A binder for this site on phenylacetic acid degradation protein, from Alphaproteobacteria, has to reconcile three kinds of chemistry: a strand edge with backbone groups available for hydrogen bonding, a nonpolar surface beside it, and flanking side chains of both charges. All structures and binding outcomes here are computed, reflecting the predicted quality of the interface without support from experiment.

The target sequence is: MTAEMLEQFNRDTFPQIGHMNLKVEHVDDDSIIISMRTADRHLRPGGTVSGPTMMELADAAMYMLLLAQIGPVALAVTTSLNINFLRKPVPGKMTAKGRLLKLGKALAVGEFGLFSEASDDPVAHVTATYSIPPKRDGA

The starting design, a 75-residue minibinder, is: SQDRRDALQILGMFLERVEALAEELNGVISVSFTAEPDPDDPDGKKMRYTLDVTLVYRDEDGKIQVMPFPFTVIR

Co-folded model of the target and the binder:
Amino acid sequence: MTAEMLEQFNRDTFPQIGHMNLKVEHVDDDSIIISMRTADRHLRPGGTVSGPTMMELADAAMYMLLLAQIGPVALAVTTSLNINFLRKPVPGKMTAKGRLLKLGKALAVGEFGLFSEASDDPVAHVTATYSIPPKRDGA
Amino acid sequence: SQDRRDALQILGMFLERVEALAEELNGVISVSFTAEPDPDDPDGKKMRYTLDVTLVYRDEDGKIQVMPFPFTVIR
């Protein structure tokens, strides 16, 4: 799926995350870059981007990366996600950059760096596992 | 999906408290999130959402300290 197709599918299937206004900056055979702009609802009381917001961004990045490879599989779901928070994430543009480590029949594993505008160094590192539903036509 | 979002909202509040502590201690946080059917639900309708938060920091003596903060929500 192309970047535009991924954005459209995400808007149509998951309107509940529309507040993030996710943009697909790049997508190819095994990698993706997505971004969001933060708003007040995404911030901690101290004004940095919250951990839960970064987890949602990473989860969306993994989902879109999976769809880019195997097509529109709305029933694929996160089974686990690990995130290491490395640096303070400043508000503004947040970017998730990552790749598939494994694309199996039942499971996919990806790895991501999260970035804020303050630095080229990641603010978080993520690994994620998605389950892929068995035996659907063309999945 | 509403249950997962509600669980993340609750777990996010606990994570924010550990984030504040990590800032005070100049530490780092690692988080593991898992979602699975609740093995204790005989009807198989509830999900178990687990957030295992680990805070690592260096104390005043220079020794590495590791503090686990497990949180679980059933929905």

The binder's first strand pairs with target residues T79 to F85, while its first helix runs from target D59, past P52, to R44 and K88. Each mutant is made from the best binder so far, called the working design, and compared with it.

The first mutant combines E to T at position 19, E to W at position 23 and I to F at position 29. Both helix glutamates form salt bridges with target R44, the second also with K88, and the strand isoleucine lies against target F85. With these edits in place, the binder is predicted to underperform the starting design. No reliable pose emerges; lost charge pairing is a plausible cause, though the edits cannot be separated.

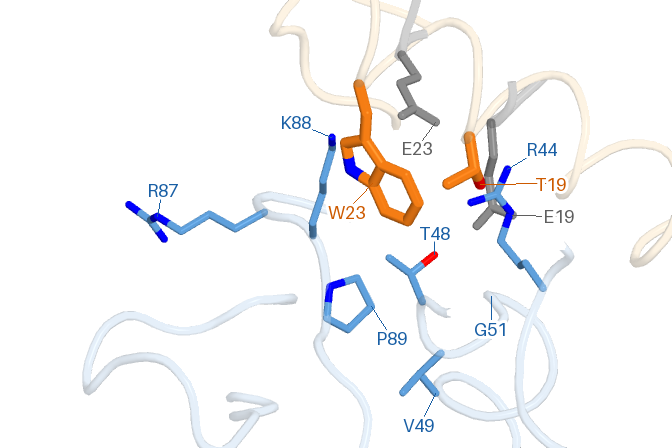
E to W at position 23 and E to T at position 19 near target R44 and K88, with old side chains gray, new ones orange and target residues blue. Each close-up shows one of several predicted models, with close polar atoms joined by dashes; the description keeps to bonds found in a majority of the models.

E to D at position 23 shortens the acid that bridges target R44 and K88. The edit is predicted to enhance affinity and enters the working design. Aspartate keeps both salt bridges, so the contacts do not explain the gain, although a shorter side chain may lose less freedom on binding.

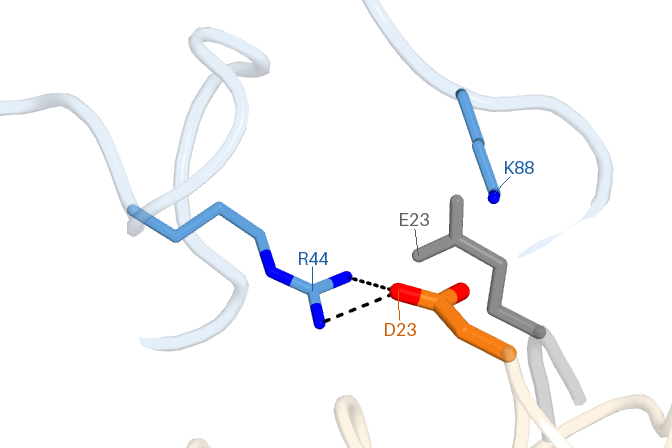
E to D at position 23, with target R44 and K88.

The next mutant carries E to Y at position 19, D to S at position 23 and V to S at position 31. The acids meet the target's basic loops, and the strand valine rests on target M55, I83 and F85. Binding is expected to become much weaker. The complex has no dependable model, perhaps because charged and nonpolar contacts are disturbed together.

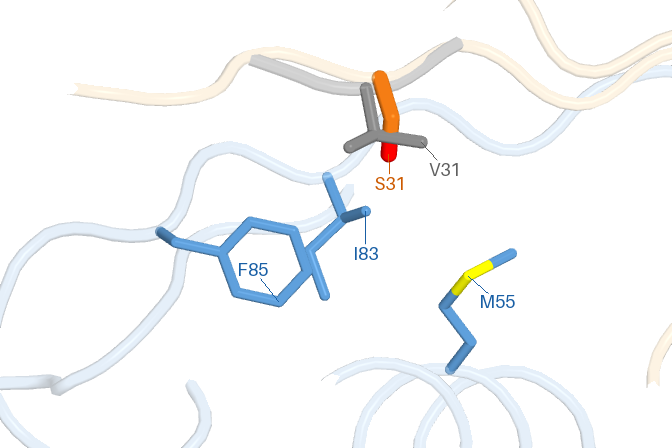
V to S at position 31, with target M55, I83 and F85.

E to L at position 19 and D to K at position 23 replace just the acids facing target R44 and K88. This binder is predicted to fall far short of the working design. Its placement is uncertain, but leucine cannot supply glutamate's hydrogen bond to the target G51 backbone, and lysine probably repels the basic pair.

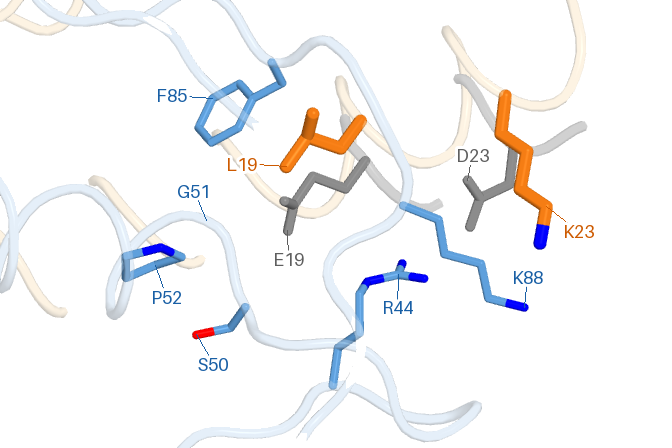
E to L at position 19 and D to K at position 23, with target R44, G51 and K88.

E to D at position 16 and F to D at position 33 alter a helix residue touching target P52 and a strand residue touching target M55 and L81. Together they reduce predicted affinity. No convincing pose remains, and a charge on that nonpolar surface may be responsible, though neither edit is isolated.

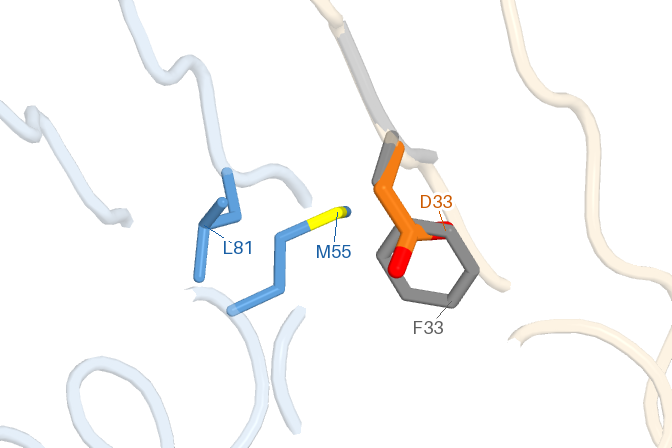
F to D at position 33, with target M55 and L81.

E to N at position 19 changes only the glutamate that lies along target R44 and bonds to the G51 backbone. The edit is expected to weaken binding. The bound arrangement is unresolved; asparagine, though polar, may lack the reach or charge this spot needs.

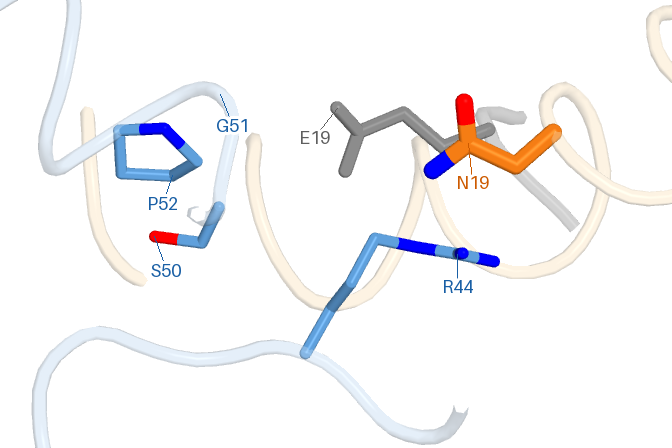
E to N at position 19, with target R44, S50, G51 and P52.

D to L at position 23 removes the carboxylate shared by target R44 and K88. With leucine in place, the binder is predicted to trail the working design. No trustworthy pose is found, consistent with a need for those salt bridges.

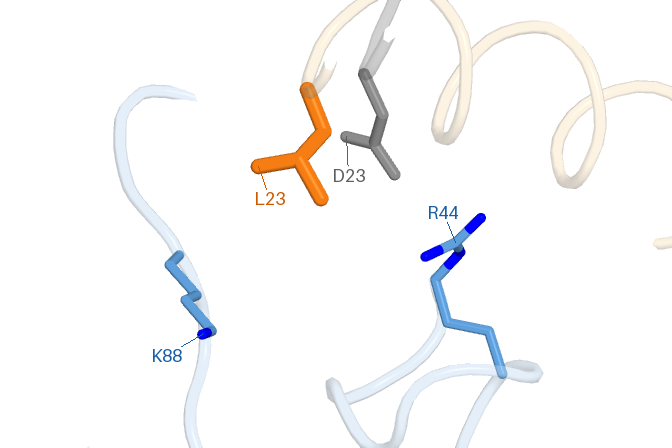
D to L at position 23, with target R44 and K88.

E to I at position 19 and T to I at position 34 replace polar residues that touch target R44 and S80, respectively. The pair lowers computed affinity. Without a settled pose the cause is unclear, although the result echoes the earlier losses of binder E19.

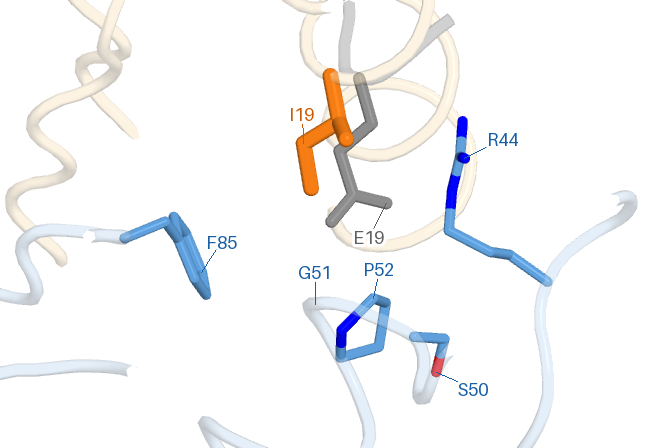
E to I at position 19, with target R44, G51 and F85.

V to P at position 31 alters a residue that pairs with the backbone of target I83 and contacts M55 and F85. The modelled binding becomes far weaker, with no reliable pose. Proline has no backbone NH to donate, so it probably disrupts the strand pairing.

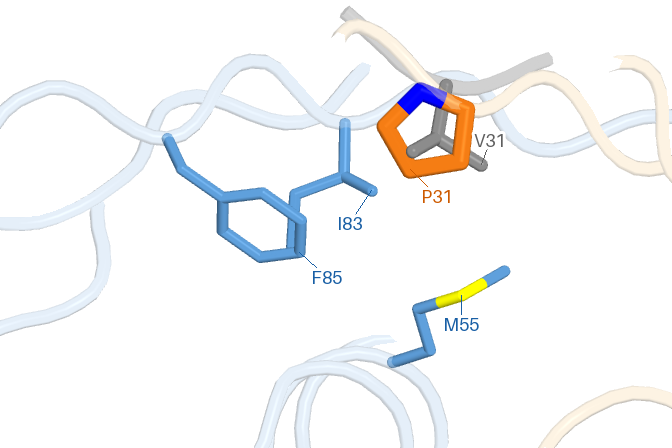
V to P at position 31, with target M55, I83 and F85.

R to F at position 4, early in the helix, gives up a salt bridge with target D59. With this edit, the binder is predicted to outbind the working design by a wide margin, and replaces it. The ring settles against target M55, D59, T78 and L81, and binder S1 gains contacts with target D59, V77 and T78. Burying the ring likely outweighs both the salt bridge and losses elsewhere, including binder L51's contact with target M55.

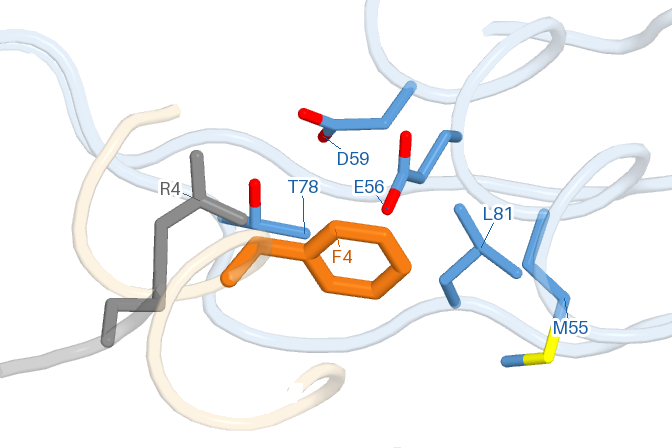
R to F at position 4, with the old binder overlaid on the new pose beside target M55, D59, T78 and L81.

S to Y at position 1 enlarges the terminal residue, which hydrogen-bonds to target D59, T78 and Y130. The edit reduces predicted affinity. Tyrosine reaches target F14, I17 and Y63 and bonds to N10 and A76, but these contacts apparently fail to repay the loss of serine's hydrogen bonds.

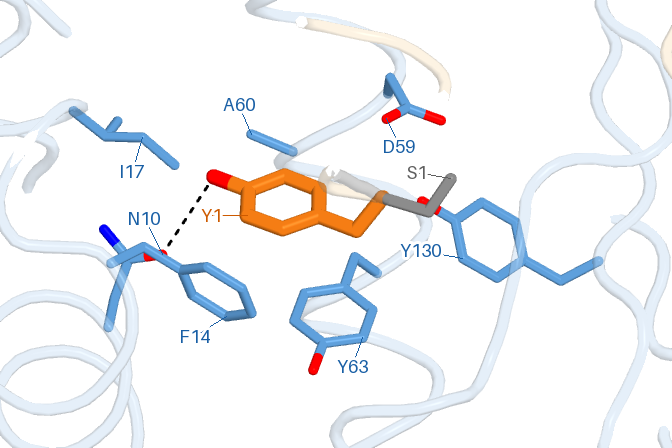
S to Y at position 1, with target N10, F14, I17, Y63 and Y130.

R to H at position 5 accompanies L to M at position 8. The arginine touches target F14 and I17 and pairs with D59, while the leucine meets target M55. Adding these helix edits is expected to tighten binding, and both are kept. Histidine retains target F14 and I17, adds Q16 and bonds to E56; methionine spans target P52 and M55. Broader packing may explain the gain, though neither edit can be credited alone.

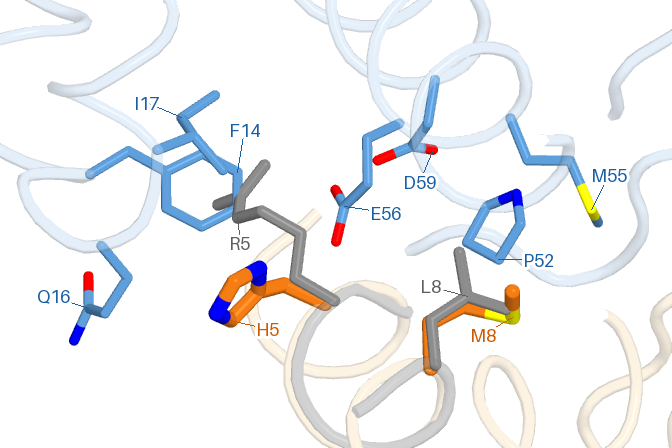
R to H at position 5 and L to M at position 8, with target F14, I17, P52, M55 and E56.

F to D at position 4 replaces the ring lying among target M55, E56, D59, T78 and L81. The mutant is predicted to bind far less well than the working design. Aspartate finds no lasting contact, and binder S1 loses contacts too. Lost packing and repulsion from the target's acids probably both contribute.

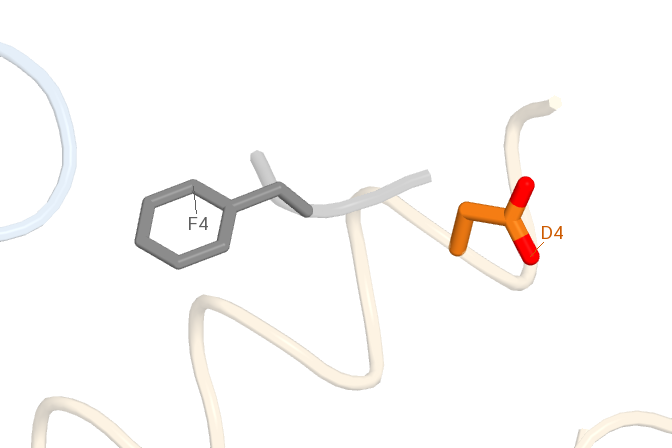
F to D at position 4, with the old binder overlaid on the new pose and no target residue near enough to draw.

Another mutant joins D to P at position 3, V to A at position 31 and S to N at position 32. On the target, the aspartate grazes V77, the valine contacts M55, I83 and F85, and the serine bonds to N82. The combination enhances predicted affinity and is carried forward. Proline rests on target V77, alanine keeps only the backbone pairing, and asparagine preserves the bond to target N82. Binder L15 also regains target F85. Proline may steady the start of the helix, but individual contributions are unresolved.

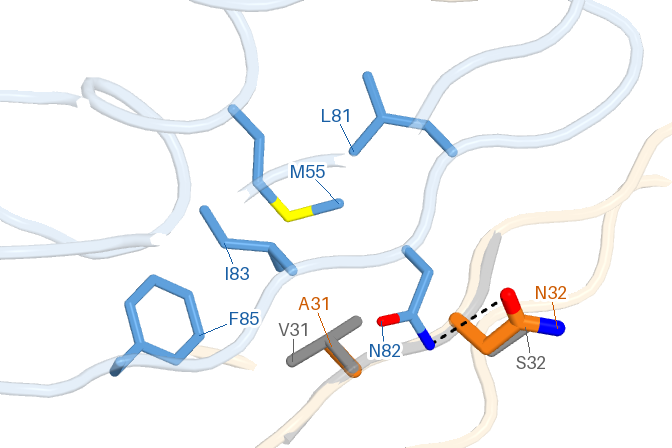
V to A at position 31 and S to N at position 32, with target M55, N82, I83 and F85.

S to W at position 1 and F to K at position 33 replace the hydrogen-bonded terminal serine and a ring now lying on target T78 and L81. Much weaker binding is expected. Tryptophan only brushes target Q16, and although lysine forms a salt bridge with target D59, binder F4 loses target M55 and E56. The edits seem to unseat the start of the helix.

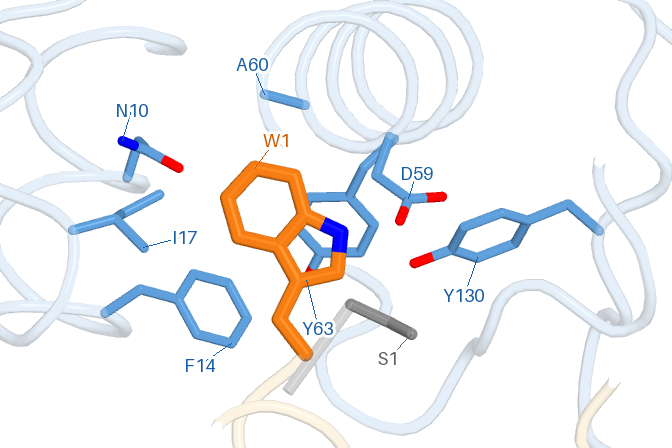
S to W at position 1, with target F14, I17, D59 and Y130.

A to L at position 31 enlarges a residue whose only contact is backbone pairing with target I83. With leucine there, the binder is predicted to underperform the working design. Leucine reaches target M55, I83 and F85, but binder L15 loses its hold on target F85, suggesting that the two leucines compete for space.

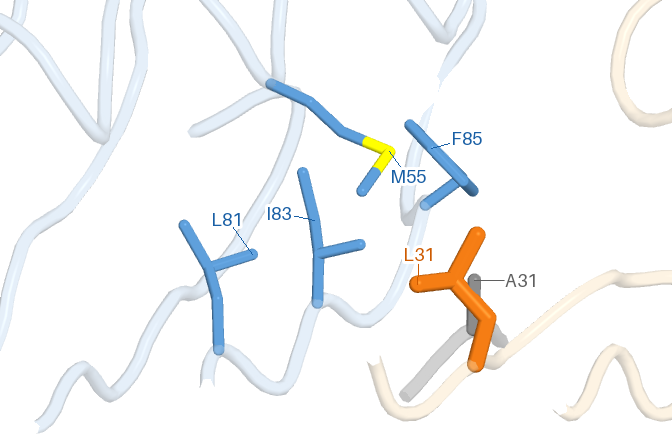
A to L at position 31, with target M55, L81, I83 and F85.

F to H at position 4, E to L at position 16 and A to V at position 31 alter residues that meet the target around M55, P52 and I83, respectively. The combination sharply reduces computed affinity. Histidine contacts only target V77 and T78, leucine stays on target P52, and valine adds target F85. Binder S1 again loses contacts, which suggests a role for position 4 without isolating it.

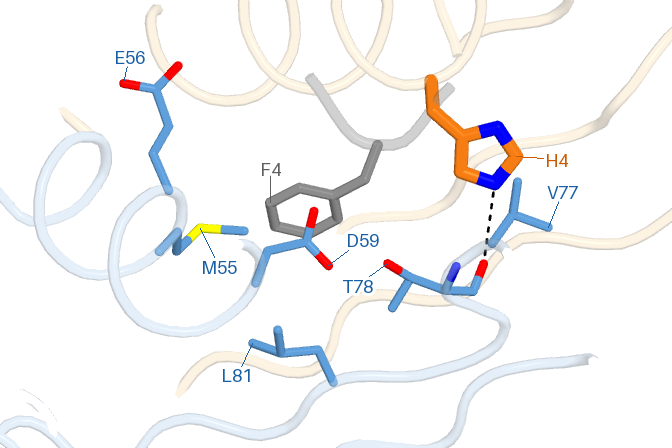
F to H at position 4, with target M55, D59, V77, T78 and L81.

The best design overall carries P3, F4, H5, M8, D23, A31 and N32. Its interface is confidently modelled, and it is predicted to bind far better than the start.

Its sequence is: SQPFHDAMQILGMFLERVEALADELNGVISANFTAEPDPDDPDGKKMRYTLDVTLVYRDEDGKIQVMPFPFTVIR

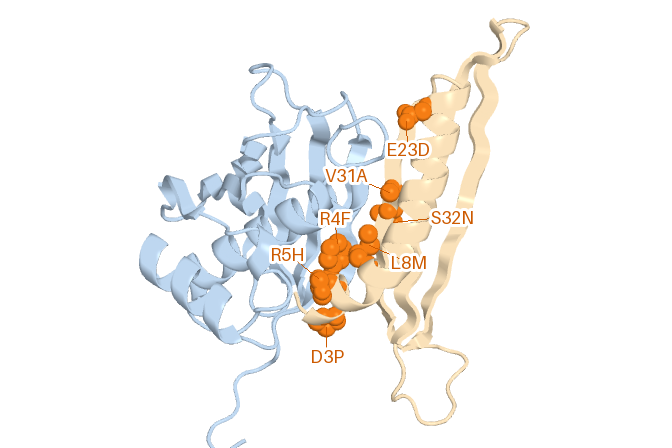
The final complex, with the target pale blue, the binder pale orange and side chains that differ from the start as orange spheres.

Against this target, the predictions favor a paired strand beside a helix held at both ends. At one end they favor phenylalanine at binder position 4, against target M55 and L81, and a small hydrogen-bonding serine at position 1; P3, H5 and M8 fit nearby, though each is supported only in combination. At the other, they favor glutamate at 19 and aspartate at 23, facing the target's R44 and K88 loops. Along the strand, they favor a small residue with a free backbone NH at 31 and, less certainly, phenylalanine at 33. They argue against bulky aromatics at 1, charge at 4 or 33, proline or leucine at 31, and the loss of either acid at 19 or 23.